# Varying a minibinder against General stress protein 26

The target is General stress protein 26 from Flavobacteriaceae.

Target sequence: MSTQNKYNEEAKKKIKELTEEIETSMMVTALDKTPLNAVPMTQKKIDMHGDIWFLSSGDSDHNKNIIQSSKTQLLYSKPSSKKFISIYGEAEIVVEQSILEELYTSVSDNWFNGTDDPNLTAIKFSPKEAYYWDTKSNKIVSLFKMGVGAVTGSNPDIGEKGKLNV

Starting minibinder: NEKIIKILRKIQKILRKIIKILKKIVRKSKKPSKETEKIIKIIKKLVNLYRQIMAIIIKLLKQ

Backbone model:
């Protein structure tokens, strides 16, 4: 697996690619506490700035944690395609009506009483740093035993991993 | 802080209960009365005010 670090716009593109394919993450809040508070969260969209948006219950523990500390980790995993991404960033609770209406869909009715439900909130997650694993095929050849820093693209394409700086 | 957040949580619960009741009333009536429409408008204004207060509290806690 080759190592490829990506910066700014390339990092945002890779984050968008992997997270849109996986869609559901474990959102980890209160990063200074053990055991970690981690809950499944399915994203609603990624905007033009690279921020990832969720709908969330205002009375949830993870909302309380985000209000106290914005530092948040998203963990996306799709073992069937061997795609993984771990994203560090900052989360913000958003209650603006126009944003809530934009994100709200018919599926949201399973959890909320319409867009006027005071328990309806949005989470805006802004990535800062991420690590990813992205295998283009199900075959994995270990290039790391061959002195990874010197390896070029002469081998079969088995995927990539790397750090994303946003 | 903690006390303000607790009060906002209580207000949120009350507003949610009222919204559930109003939805049941609208579902059961073939035509909502003018009084029911006025109550719905008032509740929407209260939710909007609640959200404005929440936005201010969130900004203050970030400072």
């Amino acid at each position: 697996m080759s190592t490829q670090n990506k910066y700014n716009e390339e990092a945002k593109k890779k984050i968008k690619e992997l997270t849109e394919e996986i869609e559901t993450s474990m959102m980890v809040t209160a990063l200074d506490k053990t055991p970690l508070n981690a809950v499944p969260m399915t994203q609603k969209k990624i905007d033009m700035h690279g921020d990832i948006w969720f709908l969330s219950s205002g009375d949830s523990d993870h909302n309380k944690n985000i209000i106290q500390s914005s530092k948040t980790q998203l963990l996306y995993s799709k073992p069937s395609s061997k795609k993984f991404i771990s994203i560090y960033g900052e989360a913000e609770i958003v209650v603006e009506q126009s944003i809530l209406e934009e994100l709200y869909t018919s599926v949201s009715d399973n959890w909320f009483n319409g867009t006027d439900d005071p328990n309806l909130t949005a989470i805006k997650f802004s990535p800062k740093e991420a690590y990813y694993w992205d295998t283009k095929s199900n075959k994995i050849v270990s290039l790391f035993k061959m002195g990874v820093g010197a390896v070029t693209g002469s081998n079969p394409d088995i995927g990539e991993k790397g750090k994303l700086n946003v | 802080n903690e006390k303000i957040i607790k009060i906002l949580r209580k207000i949120q619960k009350i507003l949610r209960k009222i919204i559930k009741i109003l939805k049941k009333i609208v579902r059961k009536s073939k035509k909502p009365s003018k009084e029911t429409e006025k109550i719905i408008k008032i509740i929407k204004k209260l939710v909007n005010l609640y959200r404005q207060i929440m936005a201010i509290i969130i900004k203050l806690l970030k400072q």

Every structure and outcome here is a computer prediction, not a laboratory measurement.

## Near target I67 and Q97

Problem: Binder L61, on helix 2, rests against target I67. What does L61I do?

Solution: Predicted affinity holds steady, so leucine stays. Isoleucine also meets I67, suggesting that either hydrophobic shape fits.

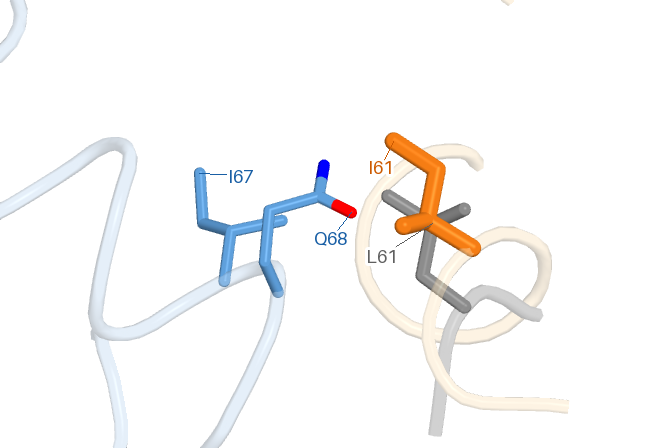
L61I near target I67 and Q68, with the old side chain gray, the new one orange and target residues blue. The close-ups each come from a single predicted structure, whose polar contacts are dashed; the discussion ignores those that don't recur across predictions.

Problem: Binder N48, also on helix 2, makes no lasting target contact. How does N48L fare?

Solution: Predicted affinity is essentially unchanged, and the mutation is set aside. Leucine reaches target Q97, but binder K23 stops packing against target N113, perhaps offsetting the gain.

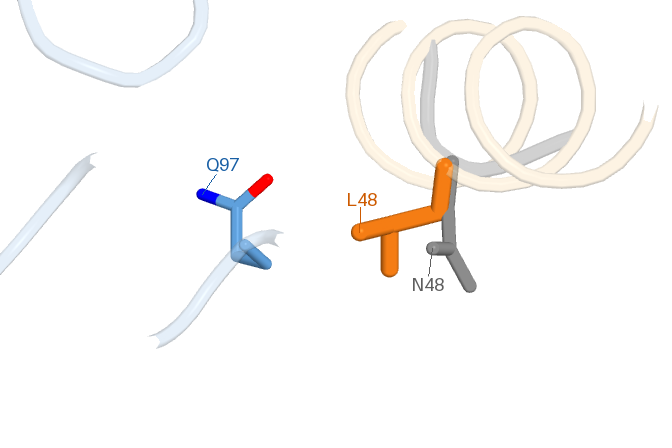
N48L beside target Q97.

Problem: Binder S33 sits in the loop between the helices, off the target. Does S33T matter?

Solution: Predicted affinity rises, making this the best design so far. Threonine makes no steady contact either, while binder I5 gains target K64, I67 and Q68. The branched side chain may act indirectly, by shaping the loop.

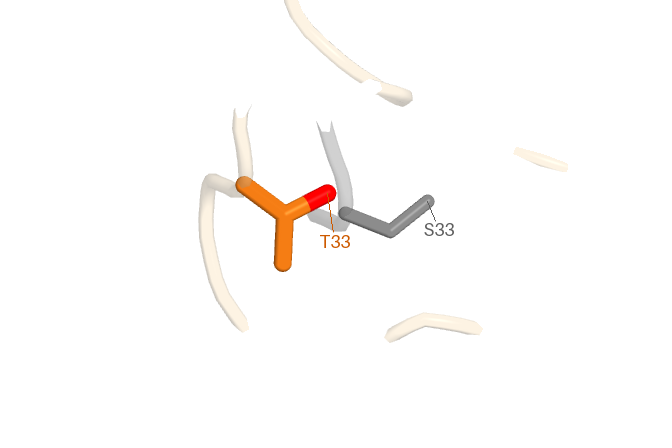
S33T, with no target residue close enough to draw.

Problem: With T33 in place, binder N48 still lacks a partner. What does N48L do now?

Solution: Predicted affinity rises, and L48 is carried forward. Leucine again lies against target Q97. Binder I5 lets go, but R16 gains a salt bridge to target D59, and K23 a hydrogen bond to the target's D116 backbone. A mutation's value evidently can depend on its background.

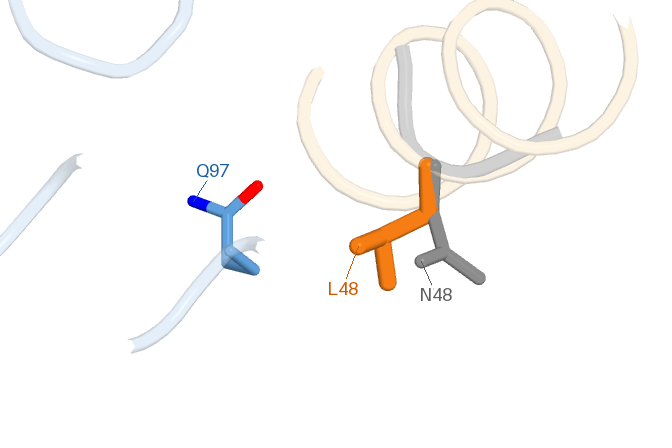
N48L next to target Q97.

## Around target D116

Problem: Binder K44, on helix 2, only grazes target D116. What comes of K44R?

Solution: Predicted affinity falls, so lysine remains. Arginine pairs with target E101 instead, and the new bonds from binder R16 and K23 disappear. That pairing may draw the binder into a poorer position.

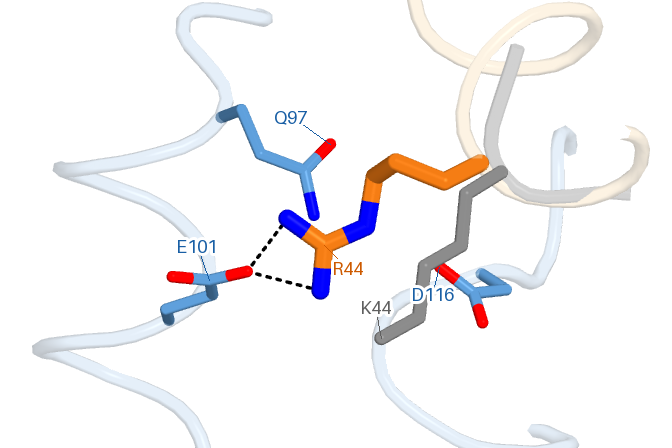
K44R among target Q97, E101 and D116.

Problem: Binder I18, on helix 1, is off the target, K44 grazes target D116, and binder M54 contacts target V95 and T121. What about I18E/K44R/M54Q?

Solution: Predicted affinity rises, giving a new best design so far. R44 now forms a salt bridge with D116, Q54 keeps V95, and E18 makes no steady contact. Binder V26 settles against target W111 and F112, and binder K23 against F112. Covering those aromatic rings plausibly helps, though no single mutation can take the credit.

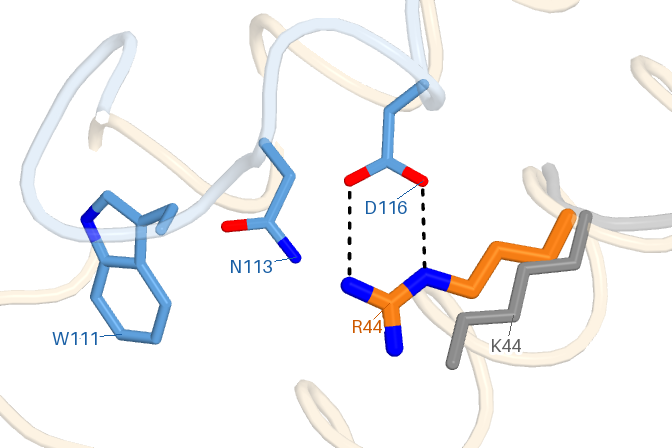
K44R with target W111, N113 and D116.

Problem: Binder R27 pairs with target D109 and leans on F112, binder R44 pairs with target D116, and binder Y50 contacts target P118. How does R27I/R44Y/Y50I compare?

Solution: Predicted affinity falls sharply, and the variant is dropped. No reliable binding arrangement emerges. Removing positive charges opposite target aspartates is a likely cause, though losing the tyrosine ring at P118 may contribute.

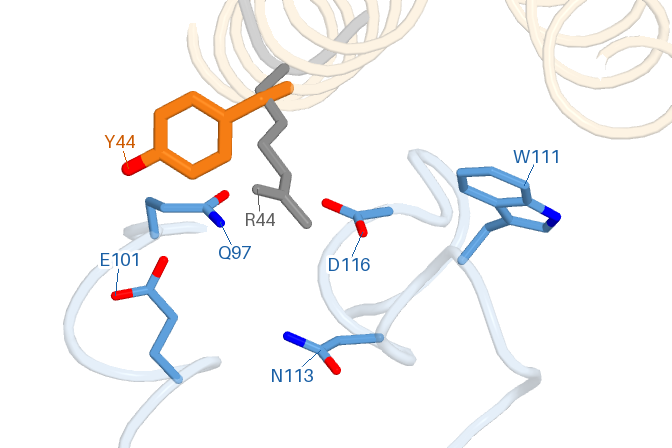
R44Y overlaid on the earlier design's pose, near target W111, N113 and D116.

Problem: Binder I40, on helix 2, nestles against target W111 and F112. What follows from I40Q?

Solution: Predicted affinity stays level, and I40 is retained. Glutamine only brushes target D116, and binder K23 and V26 leave the aromatic rings. Fresh contacts, including binder I43 with D116 and R16 with target P118, may compensate.

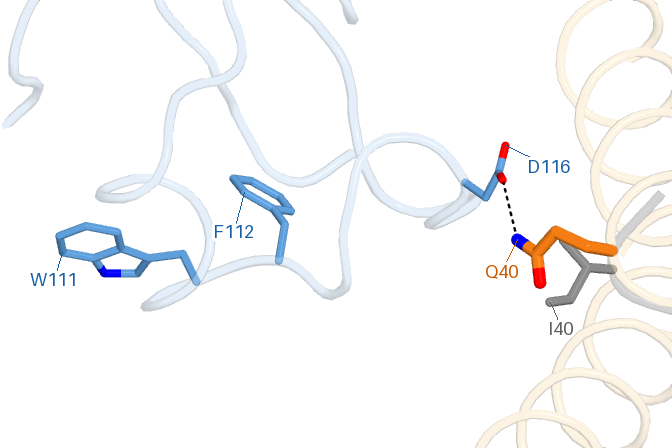
I40Q near target W111, F112 and D116.

## Along helix 2

Problem: Binder A55 lies at the fringe of target V95. What does A55W bring?

Solution: A large fall in predicted affinity, so alanine stays. Tryptophan hardly meets V95 either, while binder K23 and V26 lose their aromatic partners. Bulk may disturb the fit, but I40Q tolerates the same losses, so contacts alone do not explain this.

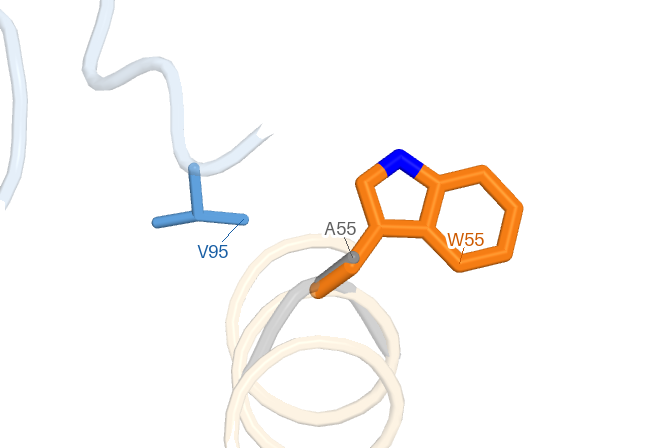
A55W beside target V95.

Problem: Binder R9 and K28 have no steady partners, and L61 touches target I67. Does R9Q/K28A/L61I change anything?

Solution: Predicted affinity is about the same, and none of these mutations is kept. Q9 and A28 remain off the target, and I61 meets I67. These particular positive charges seem dispensable.

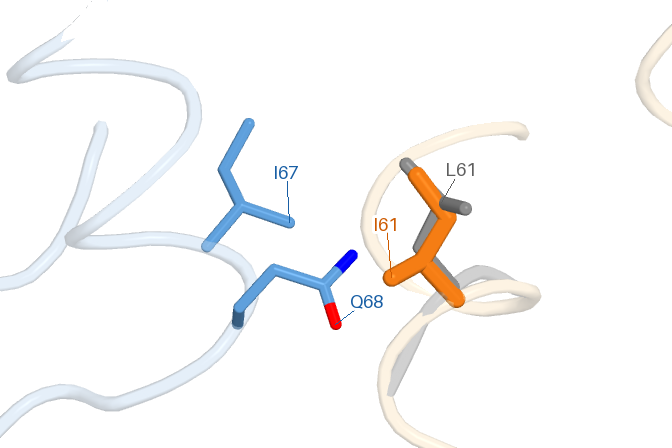
L61I beside target I67 and Q68.

Problem: Binder R44 pairs with target D116, binder I58 contacts target I67 and I93, and binder L61 also meets I67. How does R44D/I58V/L61I fare?

Solution: The variant is discarded after a steep fall in predicted affinity, with no dependable placement on the target. Aspartate facing D116 should be repulsive, and the shorter V58 may loosen packing. L61I, tolerated earlier, is the least likely cause.

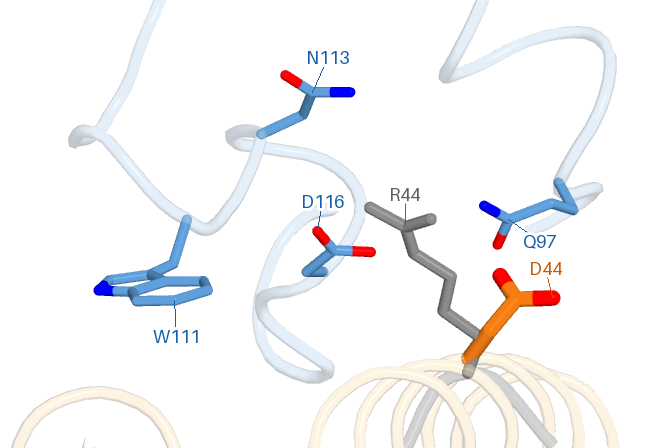
R44D overlaid on the earlier design's pose, near target W111, N113 and D116.

Problem: Binder I7 and K38 are off the target, while R44 packs and pairs with target D116. What happens with I7E/K38R/R44K?

Solution: Predicted affinity falls a long way, so all three are rejected. K44 keeps the salt bridge without the packing, E7 and R38 find no partners, and binder K23 and V26 leave the aromatic rings. Arginine may fit better in this background, or E7 may unsettle the binder's fold.

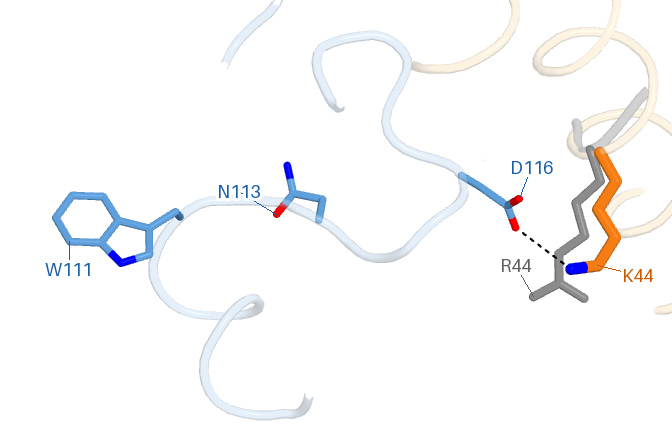
R44K with target W111, N113 and D116.

Problem: Binder I42 has no lasting target contact. What is the effect of I42T?

Solution: No real change in predicted affinity, and isoleucine stays. Threonine is also off the interface, which probably explains the tolerance.

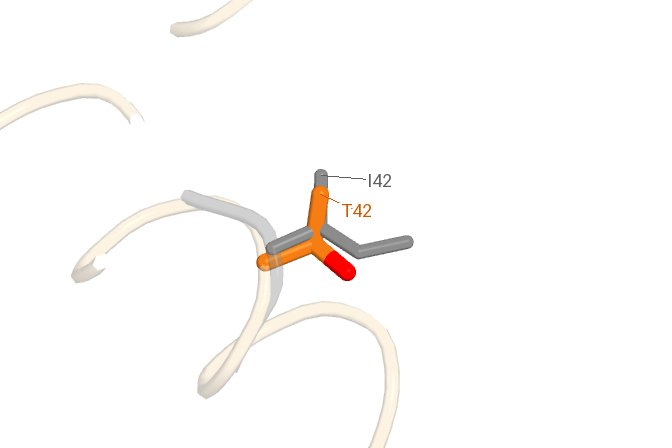
I42T, with no target residue near enough to show.

## Target W111, F112 and P118

Problem: Binder V26 contacts target W111 and F112, binder L48 meets target Q97, and binder K62 skims target I67 and E92. What about V26T/L48I/K62E?

Solution: Predicted affinity falls heavily, and the variant is abandoned. T26 and I48 lose their partners, E62 only skims I67, and binder R27 releases target D109 and F112. A polar hydroxyl may suit the aromatic patch poorly, though the causes cannot be separated.

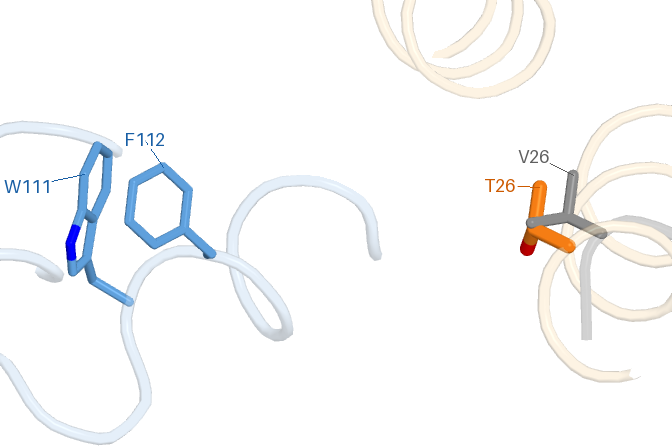
V26T near target W111 and F112.

Problem: Binder R51 rests on target L100 and hydrogen-bonds to target Q97 and the backbone of T115 and D117. How does R51K compare?

Solution: Predicted affinity falls sharply, so arginine stays. Lysine keeps Q97 and L100 and reaches target P118, but trades those backbone bonds for one to target L120. With charge unchanged, arginine's broad, hydrogen-bonding tip probably makes the difference.

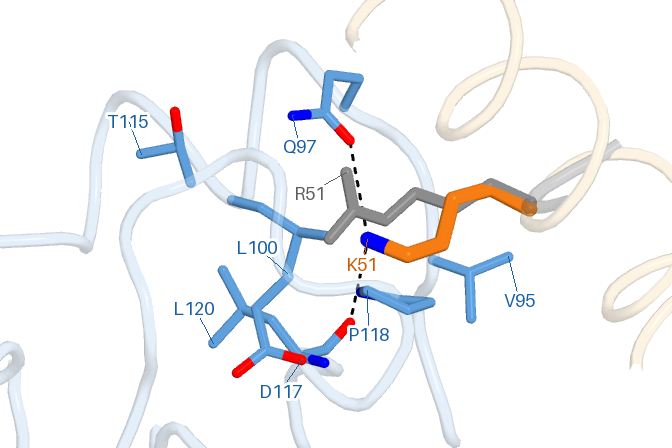
R51K among target V95, Q97, L100, T115, D117, P118 and L120.

Problem: Binder I43 sits against target F112. What does I43D do?

Solution: Down goes predicted affinity, by a wide margin, and I43 is retained. Aspartate makes no steady contact and the binder shifts, taking its I19 off target P118 and its K23 off F112. Burying a negative charge against a hydrophobic ring is probably too costly.

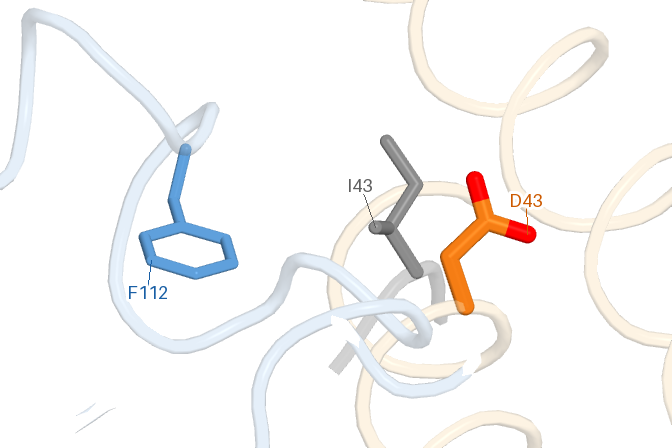
I43D beside target F112.

Problem: On helix 1, I19 contacts target P118, K23 meets target F112 and D116, and V26 covers target W111 and F112. What results from I19N/K23F/V26I?

Solution: Predicted affinity falls steeply, and the variant is not kept. The binder moves: N19 and F23 barely reach the target, and I26 loses steady contact. Changing polarity and size together likely spoils this helix's fit.

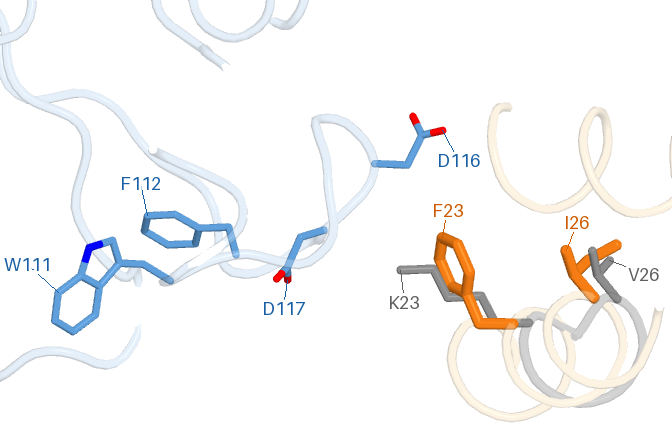
K23F and V26I near target W111, F112, D116 and D117.

## The whole interface

The best design overall carries I18E/S33T/K44R/N48L/M54Q. Its predicted affinity is far above the start's, and its interface is modelled with confidence.

Final sequence: NEKIIKILRKIQKILRKEIKILKKIVRKSKKPTKETEKIIKIIRKLVLLYRQIQAIIIKLLKQ

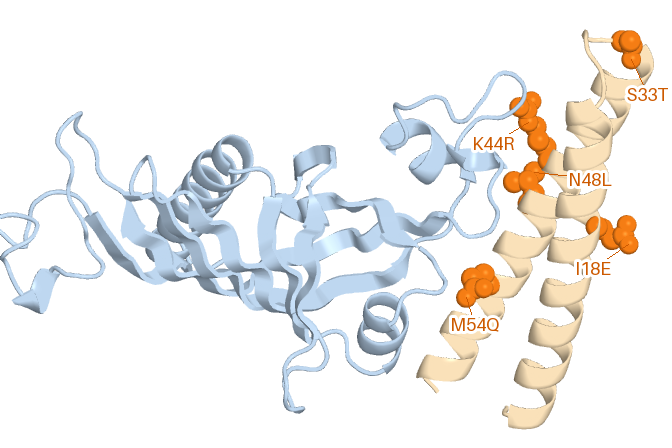
The final complex, with the target pale blue, the binder pale orange and side chains that differ from the start as orange spheres.

The predictions favor a binder that grips the target loop spanning D109 to N119. The clearest needs, from single mutations, are arginine at binder 51 for backbone hydrogen bonds and a hydrophobic side chain at binder 43 against target F112. Combined mutations also suggest keeping binder V26 on target W111 and F112, I19 and Y50 on target P118, and K23 on target D116.

Positive side chains face the target's aspartates: binder R16 at D59, R27 at D109 and R44 at D116, although R44 appears favorable only alongside I18E/M54Q. Further along, the preferred design sets binder L48 against target Q97 and I58 against target I67 and I93, with threonine in its own loop at 33. Binder positions 9, 28, 40, 42 and 61 tolerate the substitutions tried.

The predictions argue against negative charge at binder 43 and probably 44, tryptophan at 55, and treating lysine as interchangeable with arginine at 51.